Q: The target is ribosomal protein L29 from Bacillaceae: MNKSLILLDIQTLNNELSNNRKRSIKIIKRLQQEPTNLMLKRRLKKIKLDNENISKKQHELWKLYKEK

The starting antibody Fv is: VH: QVQLVQSGAEVKKPGSSVKVSCKASGGSISNYVVSWVRQAPGQGLEWMGWILPLVSGPNYAQKFQGRVIITADESSNTAYMELNSLKSEDTAVYYCAKIYGFDVDASPDDEERNVDIWGQGTMVTVSS VL: DIVLTQTPLSLPVSLGDQASISCRSSQSLLDDDGDYYLHWYLQKPGQSPKLLIYKASNRASGVPDRFSGSGSGTDFTLKISRVEAEDLGVYFCSQYSLEEPSTFGAGTKLELK

A: Every structure and binding outcome here is a prediction from modelling, not a measurement.

Q: Round 1 is H:G57L, with H: and L: marking the antibody's heavy and light chains, each numbered sequentially. H:Gly57, in CDR-H2, has no stable target contact. What happens?

A: Predicted affinity increases greatly. H:Leu57 packs against target Leu17, Arg21 and Asn51, probably filling space that glycine leaves empty. The pose shifts: H:Ser56 gains a hydrogen bond to target Glu52, while CDR-H3 loses some contacts. This becomes the running best.

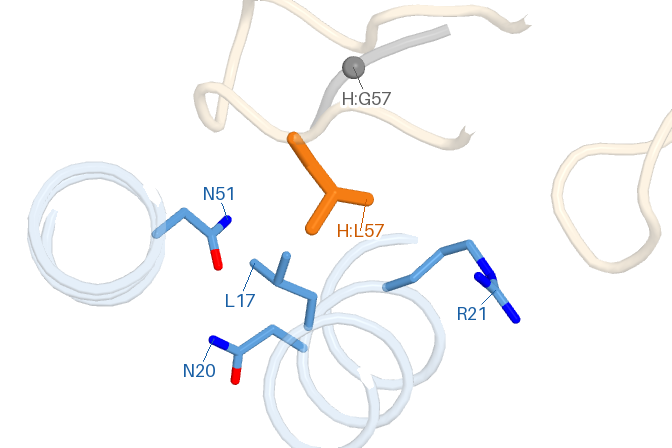
H:G57L with target Leu17, Asn20, Arg21 and Asn51, showing the old side chain in gray, the new in orange and the target's residues in blue. Dashes in these pictures mark polar contacts in a single prediction; the description keeps to bonds found in a majority of the models.

Q: Round 2 is H:S56N. The serine packs against target Glu52 and hydrogen-bonds to it. How does asparagine fare?

A: The predicted effect is strongly negative, and no reliable pose emerges. Asparagine can also donate hydrogen bonds, but its larger amide may not fit where the short hydroxyl does. Serine stays.

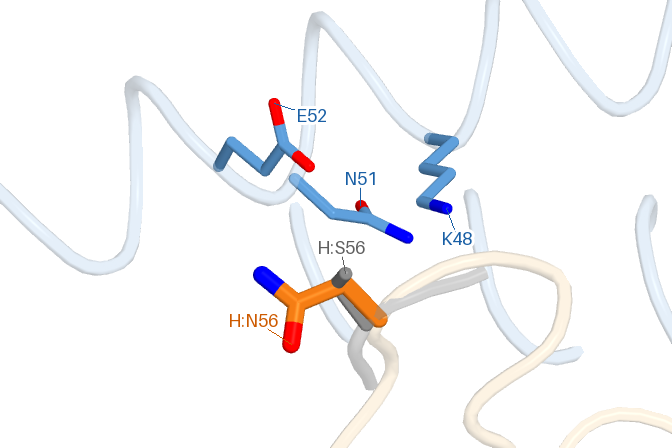
H:S56N beside target Lys48, Asn51 and Glu52.

Q: Round 3 tries H:P108A in CDR-H3, where the proline has no lasting target contact in the running best.

A: Predicted affinity decreases, so proline is kept. Alanine makes no steady contact either. Target Ile28 gains H:Val104 as a partner and loses H:Leu54, but the contacts do not explain the result. Proline's rigidity may help shape the loop.

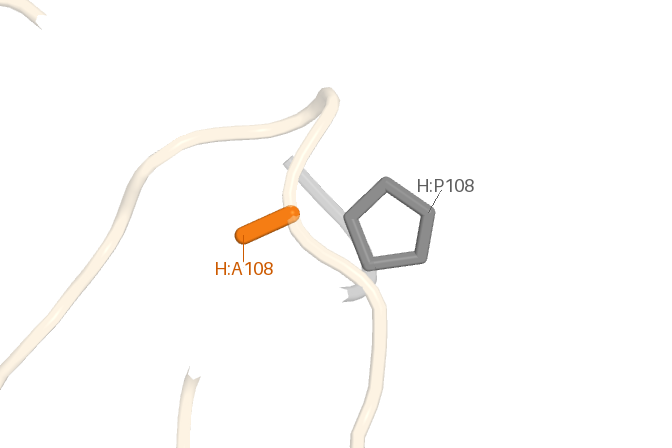
H:P108A, with no target residue near enough to draw.

Q: In round 4, H:P53D replaces a CDR-H2 proline that grazes target Lys48. What follows?

A: A large decrease in predicted affinity, with the binder's placement uncertain. An acid near lysine might seem attractive, but the proline may matter more for holding the loop's shape. The mutation is dropped.

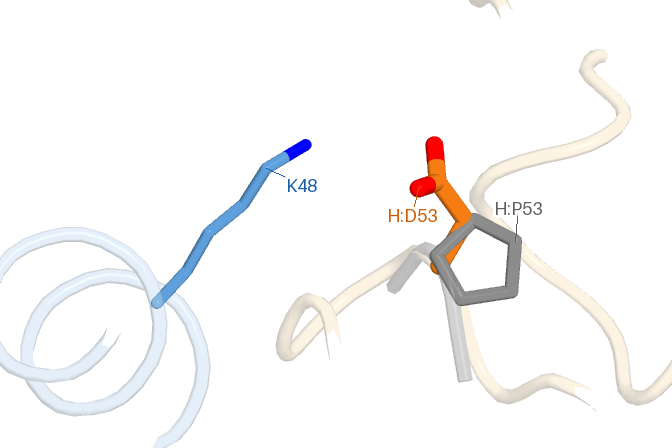
H:P53D near target Lys48.

Q: Round 5 is H:V104F. This CDR-H3 valine rests against target Leu31.

A: The predicted effect is positive. H:Phe104 packs against target Ile28 instead, where its broad ring plausibly covers more hydrophobic surface. It joins H:Leu57 in the running best.

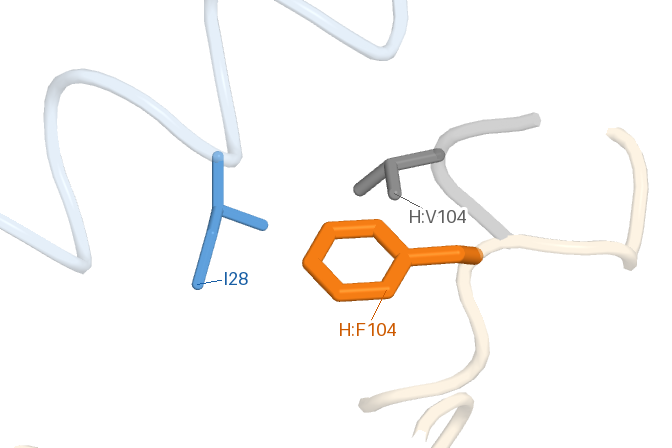
H:V104F at target Ile28, with the old binder laid onto the new pose.

Q: Round 6 puts glutamate in place of the proline that brushes target Lys48: H:P53E.

A: Predicted affinity decreases sharply, and the model settles on no convincing pose. Acids of both lengths fare poorly, suggesting that the trouble is the lost ring or the added charge, rather than reach. Proline remains.

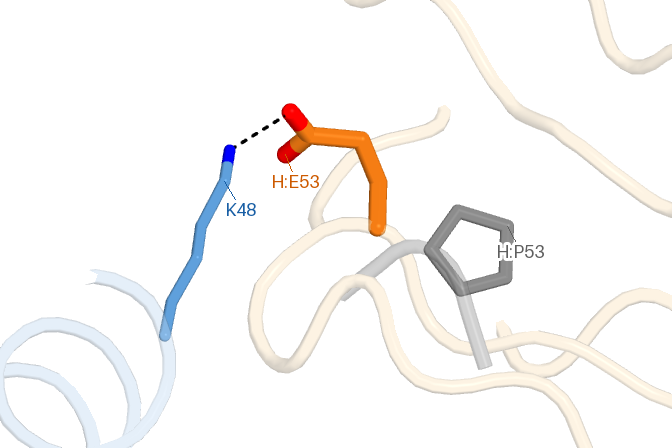
H:P53E near target Lys48.

Q: What about H:V55I in round 7? The valine packs against target Leu44 and Lys48, and its backbone hydrogen-bonds to target Asn51.

A: The predicted effect is heavily negative, leaving no trustworthy pose, so valine stays. Isoleucine adds just one carbon, which suggests a snug site where extra bulk could displace the backbone hydrogen bond.

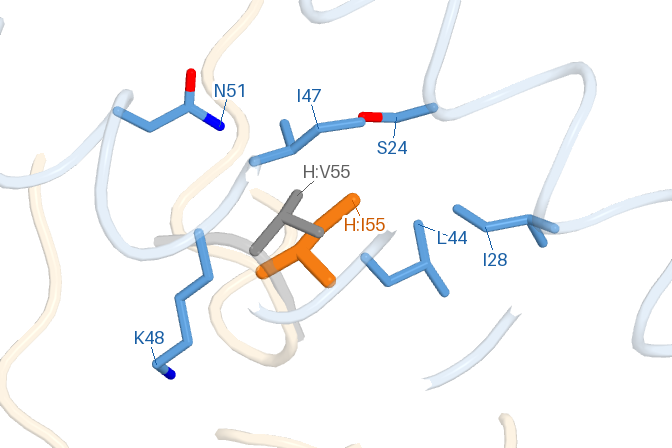
H:V55I among target residues including Leu44, Ile47, Lys48 and Asn51.

Q: Round 8 is H:P58N, at a CDR-H2 proline only lightly in contact with target Ser55.

A: Predicted affinity decreases greatly. H:Asn58 forms a backbone hydrogen bond with target Arg21, but the pose moves. Although CDR-H3 gains contacts, H:Trp50, H:Ser56 and H:Leu57 lose their packing against target Arg21, Glu52 and Asn20, respectively. The proline probably keeps these neighbours aligned, and it is retained.

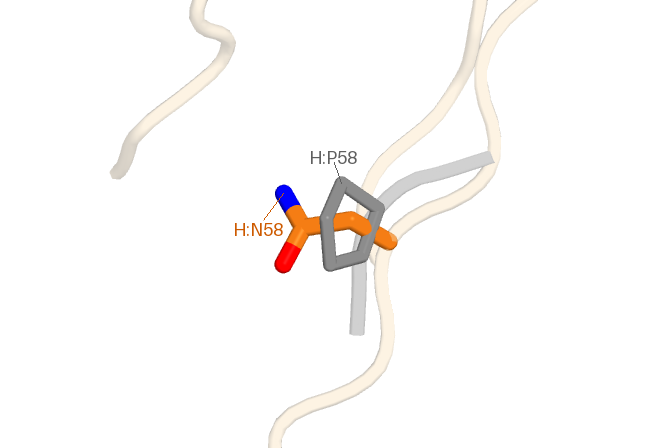
H:P58N, with the old binder laid onto the new pose and no target residue close enough to draw.

Q: Round 9 tries H:V55E, at the valine lying against target Leu44 and Lys48 with its backbone bonded to target Asn51.

A: The model cannot place this variant with confidence, and the predicted effect is strongly negative. Glutamate would bring charge against a leucine and, like isoleucine, is larger than valine. Both results suggest a site suited to a small nonpolar side chain, so valine stays.

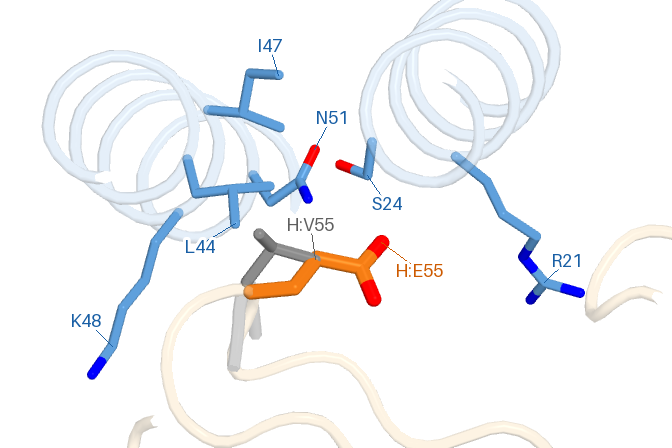
H:V55E among target residues including Leu44, Lys48 and Asn51.

Q: Round 10 is L:D33V in CDR-L1. The aspartate holds no steady contact with the target.

A: Predicted affinity decreases steeply, with no dependable pose, and the mutation is discarded. Contacts offer no explanation, though a branched, hydrophobic residue may suit this polar loop poorly.

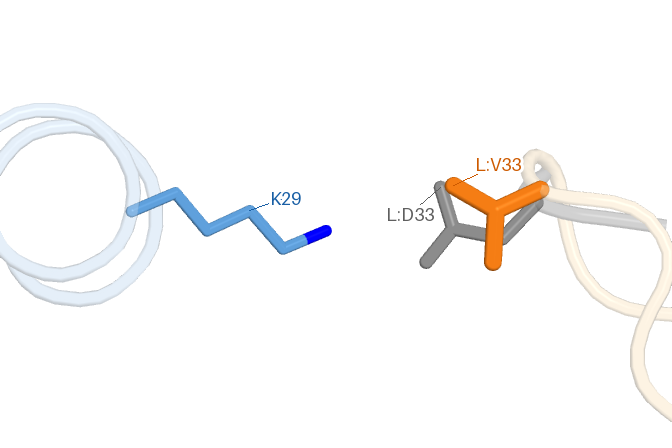
L:D33V near target Lys29, with the variant laid onto the earlier design's pose.

Q: In round 11, H:L54E replaces a CDR-H2 leucine that leans on target Ile28.

A: The predicted effect is large and negative, and the binding pose is unresolved. A carboxylate is probably costly to bury against isoleucine. Leucine is kept.

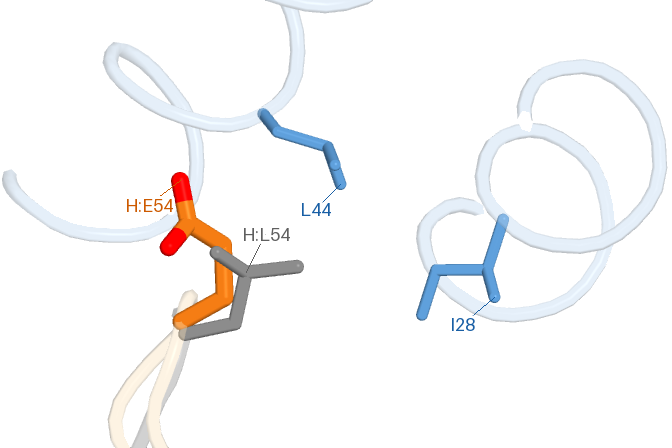
H:L54E beside target Ile28 and Leu44.

Q: Round 12 is H:D103N. This CDR-H3 aspartate just skims target Gln32. What does removing its charge do?

A: Predicted affinity increases. H:Asn103 still only skims that glutamine, but neighbouring H:Phe104 gains packing against target Leu31 and Gln32. The benefit may be indirect, with a neutral residue letting the loop settle closer. The running best takes on this mutation.

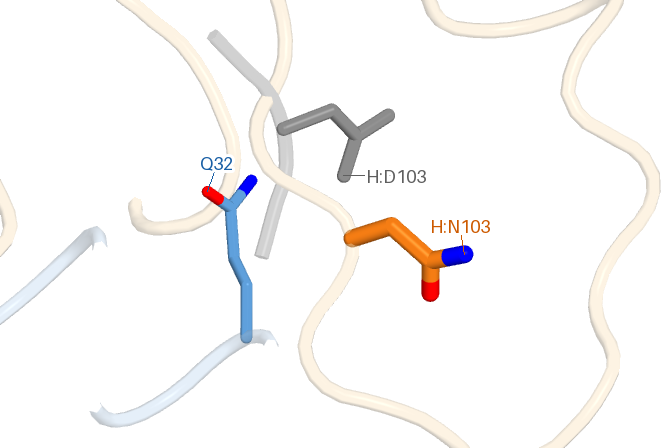
H:D103N near target Gln32, with the old binder laid onto the new pose.

Q: Round 13 tries H:L57W. The leucine now nestles against target Asn20, Arg21 and Asn51.

A: Predicted affinity decreases by a wide margin, and no credible pose is found. The space that accepts leucine is probably too small for tryptophan's double ring. The running best is unchanged.

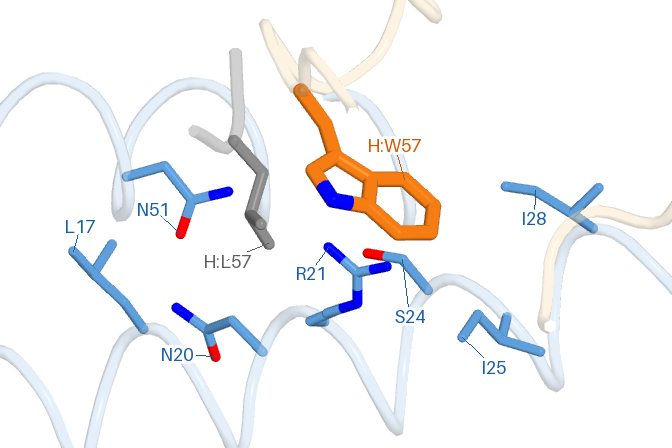
H:L57W among target residues including Asn20, Arg21, Ser24 and Asn51.

Q: Round 14 is L:L98I in CDR-L3. The leucine packs against target Ile25 and has a backbone hydrogen bond to target Arg21.

A: The predicted effect is strongly negative, so leucine stays. L:Ile98 still touches target Ile25, but the hydrogen bond is gone and the pose shifts. New heavy-chain contacts appear, while H:Leu54 leaves target Ile28 and Leu44. Branching nearer the backbone may disturb the loop's fit.

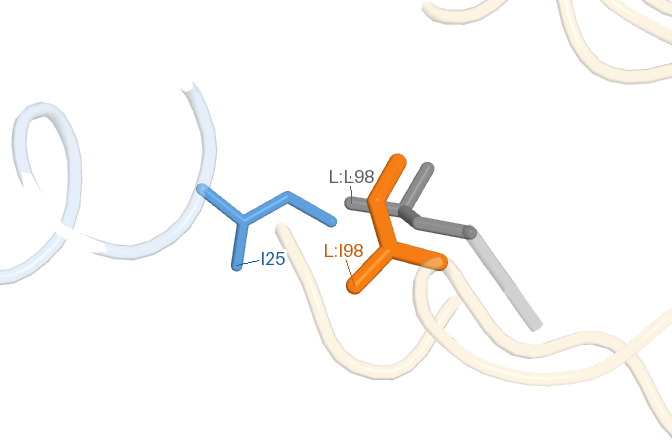
L:L98I beside target Ile25.

Q: Round 15 combines H:L57Q and L:D33K. The leucine packs against target Asn20, Arg21 and Asn51, and the aspartate now faintly touches target Lys29.

A: Predicted affinity increases, and both mutations are carried forward. H:Gln57 keeps the packing against target Asn20 and Arg21, and hydrogen-bonds to target Ser24, Asn51 and the backbone of Leu17 and Arg21. L:Lys33 has no stable contact. The pose shifts, bringing framework H:Ser17 into a hydrogen bond with target Lys66 and taking H:Leu54 off target Ile28 and Leu44.

Glutamine plausibly fills the space much as leucine does while satisfying its polar lining. Neither mutation is tested alone, however, so neither can take the credit.

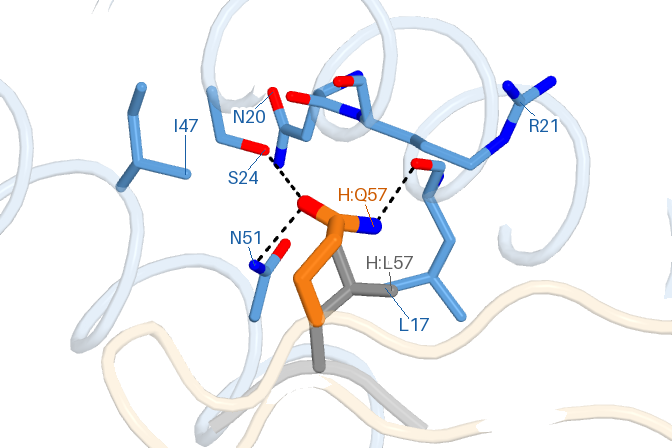
H:L57Q with target Leu17, Asn20, Arg21, Ser24, Ile47 and Asn51.

Q: Which design is best overall?

A: The one from round 15, carrying H:G57Q, H:D103N, H:V104F and L:D33K. Its predicted affinity is far above the start's, and its interface is modelled with confidence. Its sequence is: VH: QVQLVQSGAEVKKPGSSVKVSCKASGGSISNYVVSWVRQAPGQGLEWMGWILPLVSQPNYAQKFQGRVIITADESSNTAYMELNSLKSEDTAVYYCAKIYGFNFDASPDDEERNVDIWGQGTMVTVSS VL: DIVLTQTPLSLPVSLGDQASISCRSSQSLLDDKGDYYLHWYLQKPGQSPKLLIYKASNRASGVPDRFSGSGSGTDFTLKISRVEAEDLGVYFCSQYSLEEPSTFGAGTKLELK

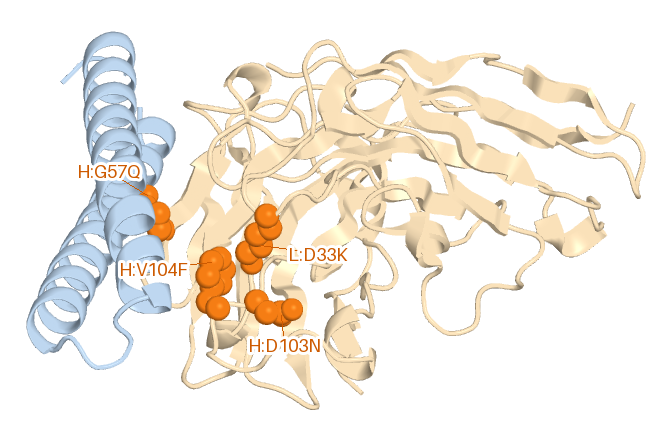
The final complex, with the target pale blue, the binder pale orange and side chains that differ from the start as orange spheres.

Q: What does this target want from a binder?

A: The predictions favor a closely fitted CDR-H2 against the target's helices: small, nonpolar H:Val55 at target Leu44 and Asn51, short H:Ser56 at target Glu52, and a medium-sized residue at H:57, leucine or glutamine, between target Arg21 and Asn51. In CDR-H3 they favor aromatic H:Phe104 on target Ile28, with neutral H:Asn103 beside it.

Other modelled contacts, untested by mutation, include H:Trp50 and H:Asn59 on target Arg21, salt bridges from H:Glu74 to target Lys48 and L:Glu99 to target Lys29, and heavy-chain framework packing around target Trp62.

The predictions disfavor replacing the prolines at H:53, H:58 and H:108, enlarging H:55 or H:56, and placing tryptophan at H:57. They also argue against acids at H:53 to H:55, even with target Lys48 nearby, and against valine at L:33 or isoleucine at L:98.